The target was a DUF4265 domain-containing protein from Micrococcaceae.

Target sequence: MVKISDNRFFVYFRRGAAGIVDAREALAIHDLSTAEVGDESFSVVAEGLSFQVWLDESAQAADQARIAAEDSGIAALAACDTRFLVEVADLPAALDEINTMMELQGALQDACNGFLVLAWNGGVVEPWDVSS

Starting antibody Fv, numbered sequentially along each chain: VH: QVQLQQSGAELVRPGTSVKMSCKAAGYTSTAFHMGWIKQRPGHGLEWIGDIYPRTGNANYNEKFKVKATLTADTSSVTAYMQLSSLTSEDSAIYYCTRPVTGFFHYWGQGTLVTVSA VL: DIVMTQSPSSLAMSVGQKVTLSCKSSQSLVEIYTGSKYLAWYQQKPGQSPKMLVYFASNRASGVPDRFIGSGSGTDFTLTISSVQAEDLADYFCQQAKKKPVTFGAGTKLELK

This is the structural model for those sequences.
């Protein structure tokens, strides 16, 4: 079991696949409301859980995608250069209410066809579109 | 409100092709997949494939890779499916879908294709 | 491909009865890192498109009545209708989203006595 000191997850994708508007629209389809909307961020409060979402288009996103590809053996991840970075305010609570976090993770993956990477256990979940 | 509006029924001859459409109404984003499912009595529901309109990237069920061709028009948020070399086995209702995390939250009304000699 | 096996193939029930539908997959539908269960249930009424009832095994889709209860894990899943209503006459399909190609069960037809 990975220690809960790292409370983040990421959704990696290729530049241009999605932005904040696309992410918010995908969340709305999953009945997830967004608040505190900025140019590159928003928050989600659902079922007593709180999440902060950032769009990271920096070179660090590409560097971390390459590291994640190496660590996971999933070569396609190395082609990613953008990510949604999500901070889970109370990870133990979110894990106890896992359906809410799964909705958010799924909505973000759908919005950008992205790779889900979990900081706390090193897990990688491939996007819907894996065969191209 | 999100809606998938499919083109009308088709009555066609064996050996020909048909192209049907699905327009995603009520969306402003193109950051989603549009999928296609075949329903024929006695054969249940079969996933044909999907397309990501923003990139044009299509995924096919290997069973349909020769039969079906998926395309999209990003500006109108419309997906297309062409079925080639039609036979009576292609007579079915074809649904347009919008998968979200691999689950089909939204379905078009279906396009009935009847292949008749 | 992941094979989805539904039982029973048909079922006749009276209004108010509890219905339990079974869906078994040939492989686990659980994603081990997230705990997500890649199983959905659909209802298709005569002459209509399918409608999703449940996704991620137990999450009800928007607007779906509380009487529809999805449960299960691994390879064994159930849809329970706690008190069947007249409008529940339909075919019910399960579907896995763990691996492509996406596959459906053959369905269970629910009929009223």
């Amino acid at each position: 079991m990975v220690k809960i000191s790292d409370n983040r997850f990421f959704v990696y994708f290729r530049r241009g696949a999605a932005g904040i508007v696309d992410a918010r629209e995908a969340l709305a389809i999953h009945d997830l409301s967004t608040a505190e909307v900025g140019d590159e961020s928003f928050s989600v409060v659902a079922e007593g859980l709180s999440f902060q979402v950032w769009l990271d288009e920096s070179a660090q996103a590409a560097d971390q995608a390459r590291i994640a590809a190496e660590d996971s053996g999933i070569a396609a991840l190395a082609a990613c250069d953008t990510r949604f970075l999500v901070e889970v305010a109370d990870l133990p609570a979110a894990l106890d209410e896992i359906n809410t976090m799964m909705e958010l993770q799924g909505a973000l993956q759908d919005a950008c066809n992205g790779f889900l990477v979990l900081a706390w256990n090193g897990g990688v979940v491939e996007p819907w579109d894996v065969s191209s | 409100q999100v809606q998938l509006q499919q083109s009308g029924a088709e009555l066609v001859r064996p050996g020909t092709s048909v192209k049907m459409s699905c327009k995603a109404a009520g969306y402003t984003s193109t950051a989603f997949h549009m999928g296609w499912i075949k329903q024929r009595p006695g054969h249940g529901l079969e996933w044909i494939g999907d397309i990501y309109p923003r990139t044009g990237n299509a995924n096919y069920n290997e069973k349909f890779k020769v039969k079906a061709t998926l395309t999209a028009d990003t500006s109108s948020v419309t997906a297309y499916m062409q079925l080639s070399s039609l036979t009576s086995e292609d007579s079915a209702i074809y649904y347009c879908t919008r998968p979200v995390t691999g689950f089909f939250h939204y379905w078009g009304q279906g396009t009935l294709v009847t292949v008749s000699a | 491909d992941i094979v989805m096996t539904q039982s029973p193939s048909s079922l006749a029930m009276s209004v108010g009865q509890k219905v339990t539908l079974s869906c078994k997959s040939s492989q686990s539908l659980v994603e081990i890192y997230t705990g997500s269960k890649y199983l959905a249930w659909y209802q298709q009424k005569p002459g209509q498109s399918p409608k999703m009832l449940v996704y991620f095994a137990s999450n009800r889709a928007s607007g779906v009545p509380d009487r529809f209860i999805g449960s299960g894990s691994g390879t064994d899943f159930t849809l329970t209708i706690s008190s069947v209503q007249a409008e529940d006459l339909a075919d019910y399909f399960c579907q896995q989203a763990k691996k492509k190609p996406v596959t459906f069960g053959a369905g269970t037809k629910l009929e009223l006595k």

All structures and outcomes here were computed predictions, with no experimental check.

## Step 1: VH H33F + VH Y106F

VH H33F + VH Y106F was predicted to weaken binding greatly. VH H33 had rested against target W128 and D129, and VH Y106 against target I29. The variant could not be placed reliably, so its contacts were unknown. Phenylalanine may have suited the acidic D129 less than polar histidine did, but neither replacement was tested alone.

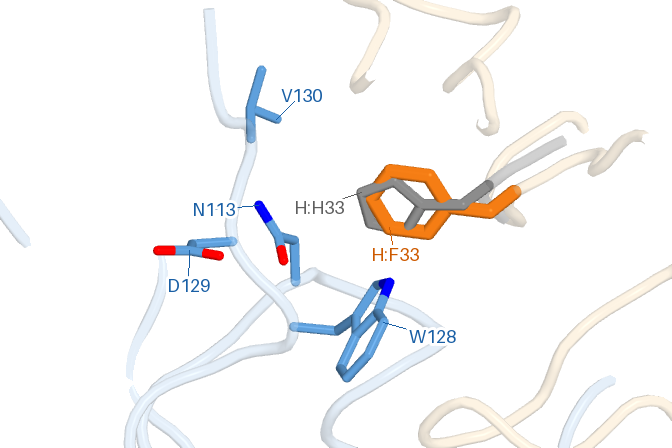
VH H33F, with the old side chain gray, the new one orange, and target N113, W128, D129 and V130 blue. Each close-up shows one of several predicted models, with close polar atoms joined by dashes; the description keeps to bonds found in a majority of the models.

## Step 2: VH F32W + VL T34S

Predicted binding was far weaker with VH F32W + VL T34S. VH F32 had grazed target D110, while VL T34 had skimmed a mostly hydrophobic patch including target L116, L118 and V125. One replacement added bulk and the other removed a methyl group, but no dependable complex emerged to show which mattered.

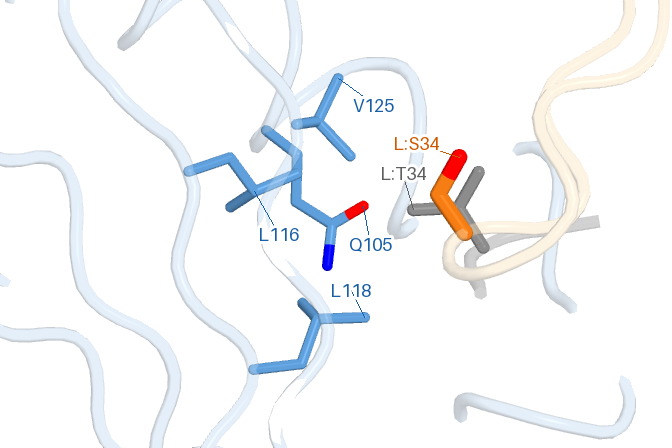
VL T34S beside target Q105, L116, L118 and V125.

## Step 3: VH H33Y + VL K100R

VH H33Y + VL K100R made predicted binding much weaker. Both original residues had lain against target W128, with VL K100 also hydrogen-bonding to its backbone. The new binding mode was uncertain. Larger rings at VH 33 had now fared badly twice, suggesting limited room, although each came with another replacement.

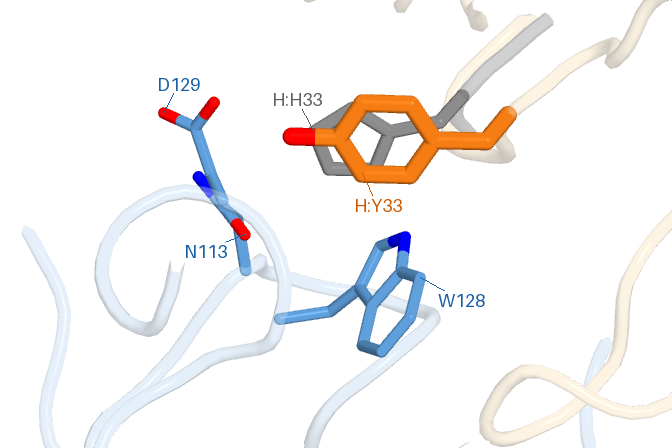
VH H33Y near target N113, W128 and D129.

## Step 4: VH Y52F

VH Y52F left predicted binding about the same. In CDR-H2, the tyrosine had brushed target A17 and D110 through N113; phenylalanine brushed D110, A111 and D129, and VH W47 gained contact with target W128. The hydroxyl seemed dispensable, but the starting Fv remained the working design.

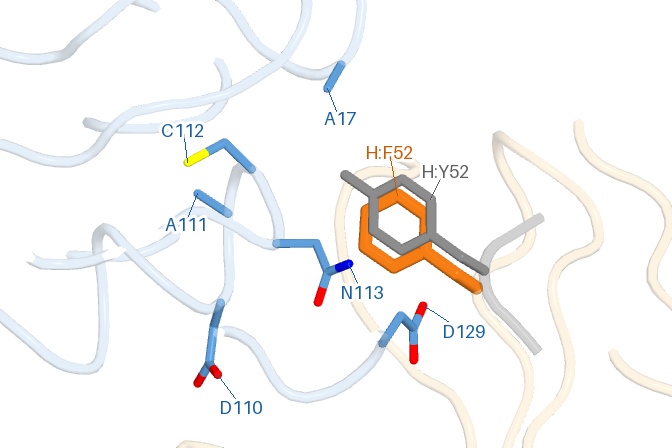
VH Y52F among target A17, D110, A111, C112, N113 and D129.

## Step 5: VH A31I + VL Y33V

With VH A31I + VL Y33V, predicted binding was weaker. VH I31 kept alanine's contacts with target D22 and A111. VL V33 still met target G123 but lost the backbone hydrogen bond to target N121. Hydrogen bonds from VH S29 to target E25 and VH N57 to target D129 also disappeared, although VH H33 gained one to D129. The bulkier isoleucine may have nudged CDR-H1 out of place.

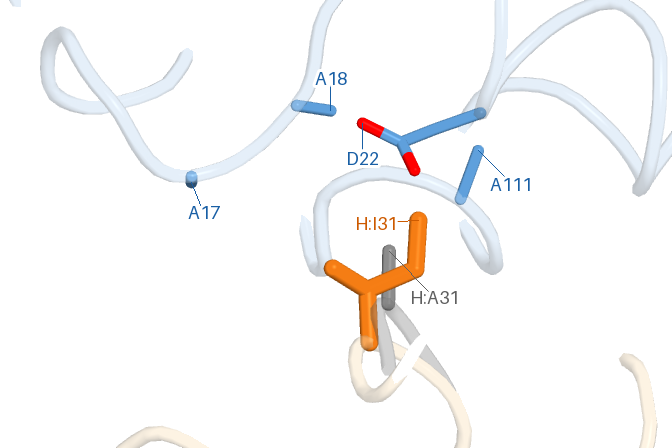
VH A31I next to target A17, A18, D22 and A111.

## Step 6: VH G26R + VH A31F

VH G26R + VH A31F sharply weakened predicted binding. VH G26 had made no lasting target contact, whereas VH A31 had nestled against target D22 and A111. Without a trustworthy model of the variant, crowding at VH 31 was only a plausible cause; losing glycine's flexibility could also have distorted CDR-H1.

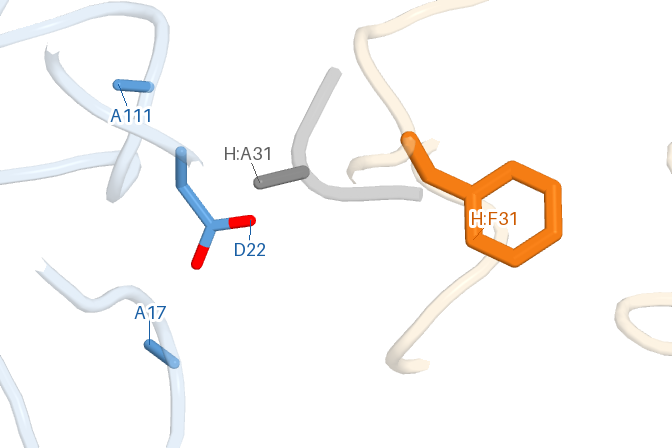
VH A31F with target A17, D22 and A111.

## Step 7: VH A58T + VL E31N

Binding was predicted to be far weaker after VH A58T + VL E31N. VL E31 had leaned on target V125, and VH A58 had no consistent partner. Asparagine shortened the VL side chain and removed its charge, but the resulting arrangement was unresolved, and the old contacts did not explain so large a loss.

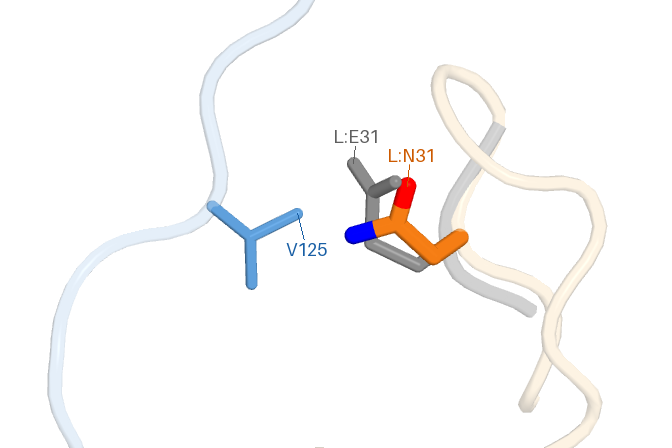
VL E31N beside target V125.

## Step 8: VH P99Q + VL Y33F

VH P99Q + VL Y33F was predicted to strengthen binding, and both entered the working design. VL F33 preserved tyrosine's backbone hydrogen bond to target N121 and its contact with G123. VH Q99, like proline, only grazed target D110, now also reaching W128.

Elsewhere, VH H33 hydrogen-bonded to target D129 and VL Y55 to target H30, while VH V100 left H30 and VH D50 approached the like-charged D129. Removing proline may have let CDR-H3 resettle, though neither replacement could be credited separately.

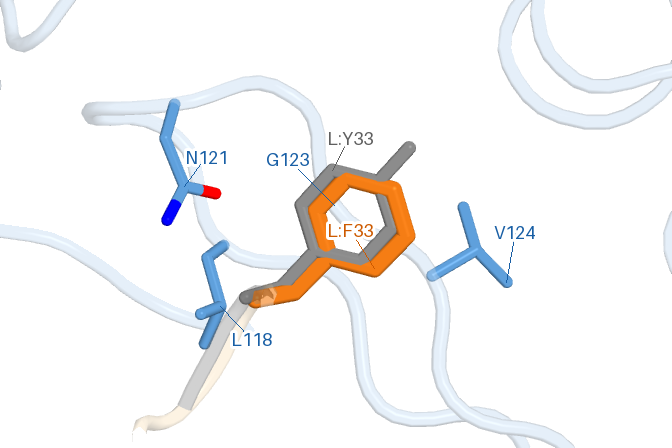
VL Y33F near target L118, N121, G123 and V124.

## Step 9: VH Y52F + VL K99Q

Predicted binding was stronger with VH Y52F + VL K99Q, and both were kept. By now VH Y52 had been hydrogen-bonding to the backbone of target A111 and resting on N113; phenylalanine made only glancing contacts. Neither lysine nor glutamine at VL 99 steadily engaged the target, so the contacts left the gain unexplained. Since VH Y52F had been neutral earlier, either the lost VL charge or the changed background may have mattered.

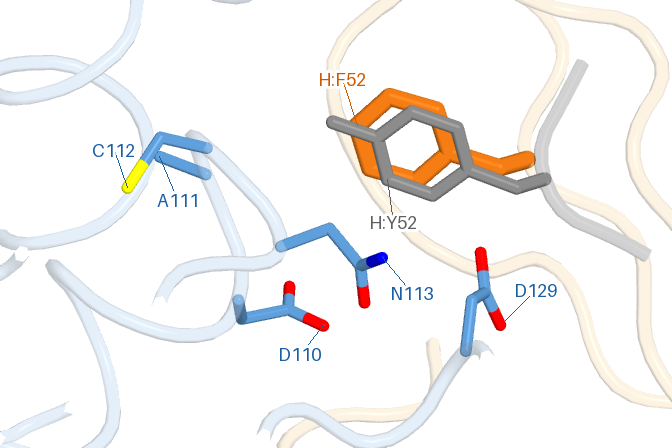
VH Y52F alongside target D110, A111, C112, N113 and D129.

## Step 10: VL F33V

VL F33V made little difference to predicted binding and was not kept. Valine gave up the backbone hydrogen bond to target N121 but extended its packing from G123 to L118, V124 and V125, apparently an even trade on this hydrophobic strand surface. That pointed toward VH A31I as the problem in step 5, albeit in a different background.

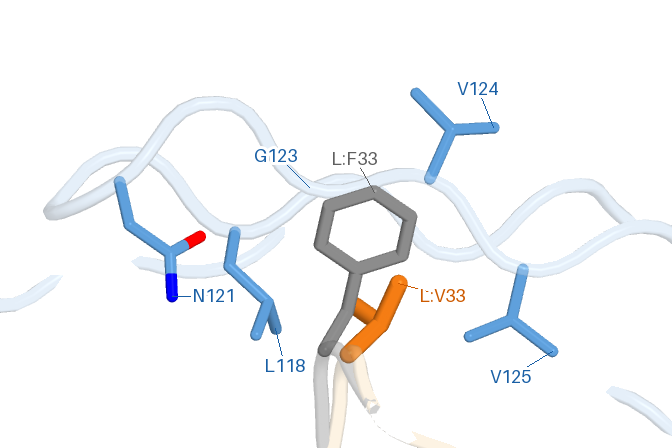
VL F33V with target L118, N121, G123, V124 and V125.

## Step 11: VH S29R

VH S29R was predicted to weaken binding and was dropped. Serine had hydrogen-bonded to target D22 and, through its backbone, to E25. Arginine merely brushed D22, and neighbouring VH T28 lost its hydrogen bonds to E25 too. Despite its complementary charge, arginine was probably too long to let CDR-H1 sit against this acidic helix.

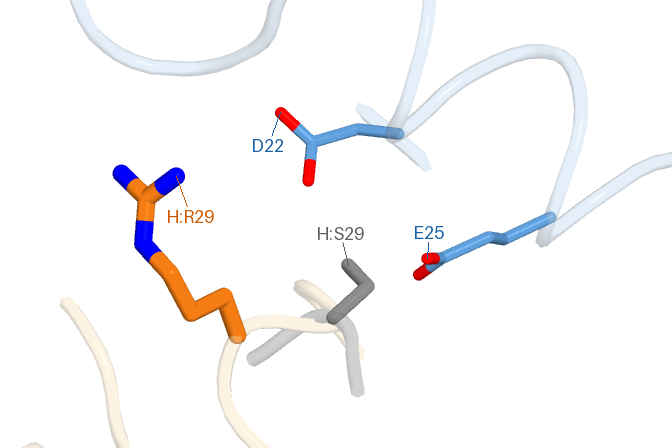
VH S29R next to target D22 and E25.

## Step 12: VL G35R + VL S58E

Predicted binding was essentially unchanged by VL G35R + VL S58E, so the working design stood. Where VL G35 had skimmed target M102, arginine hydrogen-bonded to the backbone of target L95 and lay against I98. Meanwhile, VL E58 lost serine's hydrogen bond to target N99. The gain and loss may have cancelled.

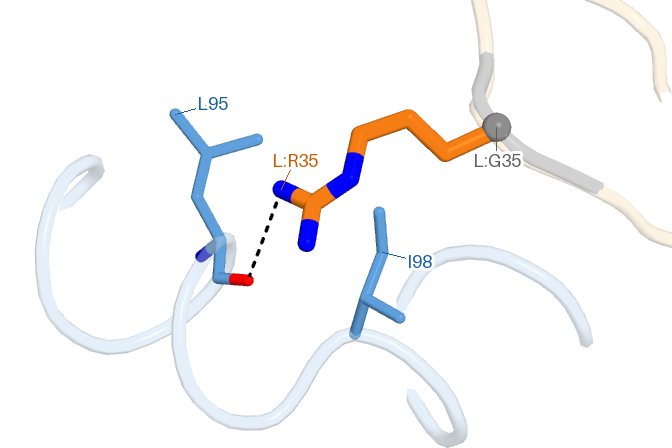
VL G35R beside target L95 and I98.

## Step 13: VH V100S

VH V100S strengthened predicted binding and joined the working design. In CDR-H3, valine had pressed against target D110; serine instead hydrogen-bonded to target H30. A small polar side chain probably suited these neighbours better than a hydrophobic one, enough to outweigh a lost hydrogen bond between VL Y55 and target E103.

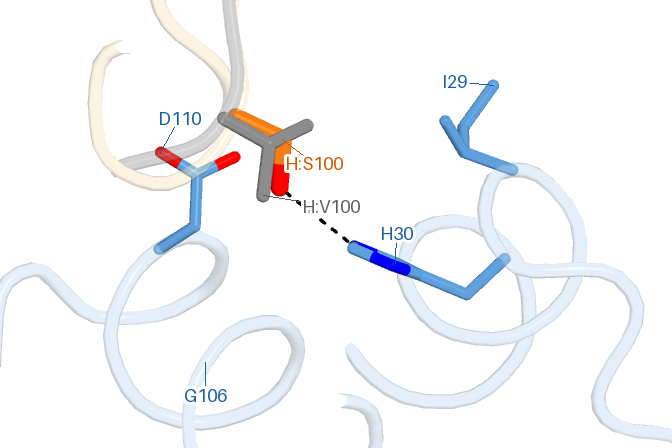
VH V100S among target I29, H30, G106 and D110.

## Step 14: VH D50N + VL S58P

VH D50N + VL S58P gave weaker predicted binding and was discarded. Asparagine removed the like-charge pairing of VH D50 with target D129, but also lost the hydrogen bond to target W128, on which VH H33 stopped packing. VL P58 lacked serine's hydrogen bond to target N99. Either replacement's losses could have outweighed the relief from repulsion.

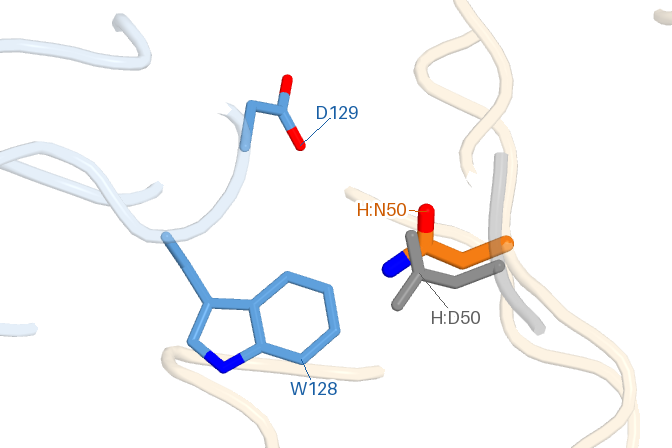
VH D50N near target W128 and D129.

## Step 15: VL G35A

With VL G35A, predicted binding stayed about level, and glycine was retained. Both residues only grazed target M102, so the added methyl seemed to offer little. VH H105 gained contact with target H30 and VL Y55 regained its hydrogen bond to target E103, without clear benefit.

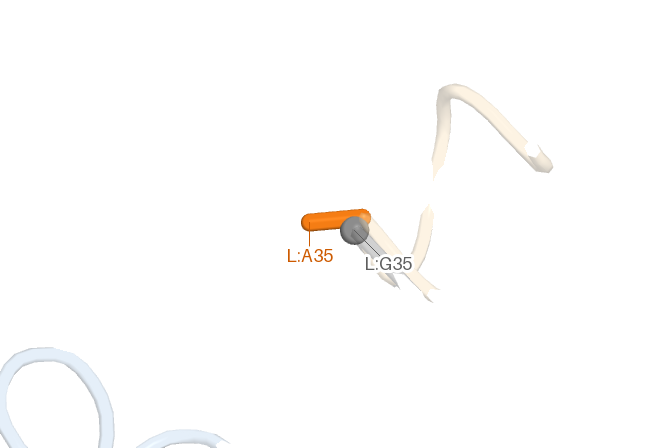
VL G35A, with no target residue near enough to be drawn.

## The best design and what the predictions favored

The best design came from step 13 and carried VH Y52F + P99Q + V100S and VL Y33F + K99Q. Its interface was modelled with confidence, and its predicted binding was far stronger than the starting Fv's.

Final sequence: VH: QVQLQQSGAELVRPGTSVKMSCKAAGYTSTAFHMGWIKQRPGHGLEWIGDIFPRTGNANYNEKFKVKATLTADTSSVTAYMQLSSLTSEDSAIYYCTRQSTGFFHYWGQGTLVTVSA VL: DIVMTQSPSSLAMSVGQKVTLSCKSSQSLVEIFTGSKYLAWYQQKPGQSPKMLVYFASNRASGVPDRFIGSGSGTDFTLTISSVQAEDLADYFCQQAKQKPVTFGAGTKLELK

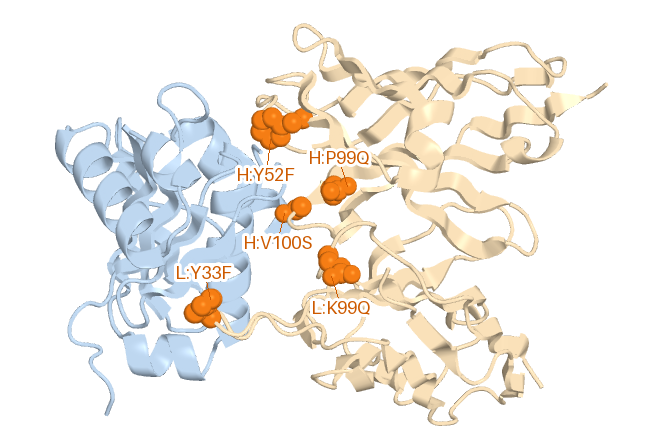
The whole final complex, with the target pale blue, the binder pale orange and side chains differing from the start as orange spheres.

Against target D22 and E25, the predictions favored compact residues: hydrogen-bonding VH T28 and S29, and small VH A31. Target W128 and D129 were held by polar VH H33, D50, N57 and N59, with VL K100 and V102 against the tryptophan. Near target H30, serine was preferred to valine at VH 100, while VL 33 accepted either phenylalanine or valine by target G123. Salt bridges from VH R54 to target D22 and VH R98 to target D110 persisted, though neither arginine was varied.

The clearest thing to avoid was a long side chain like arginine at VH 29. Larger residues at VH 31 or 33, and asparagine at VH 50 or VL 31, also accompanied weaker predicted binding, but were tried only in pairs.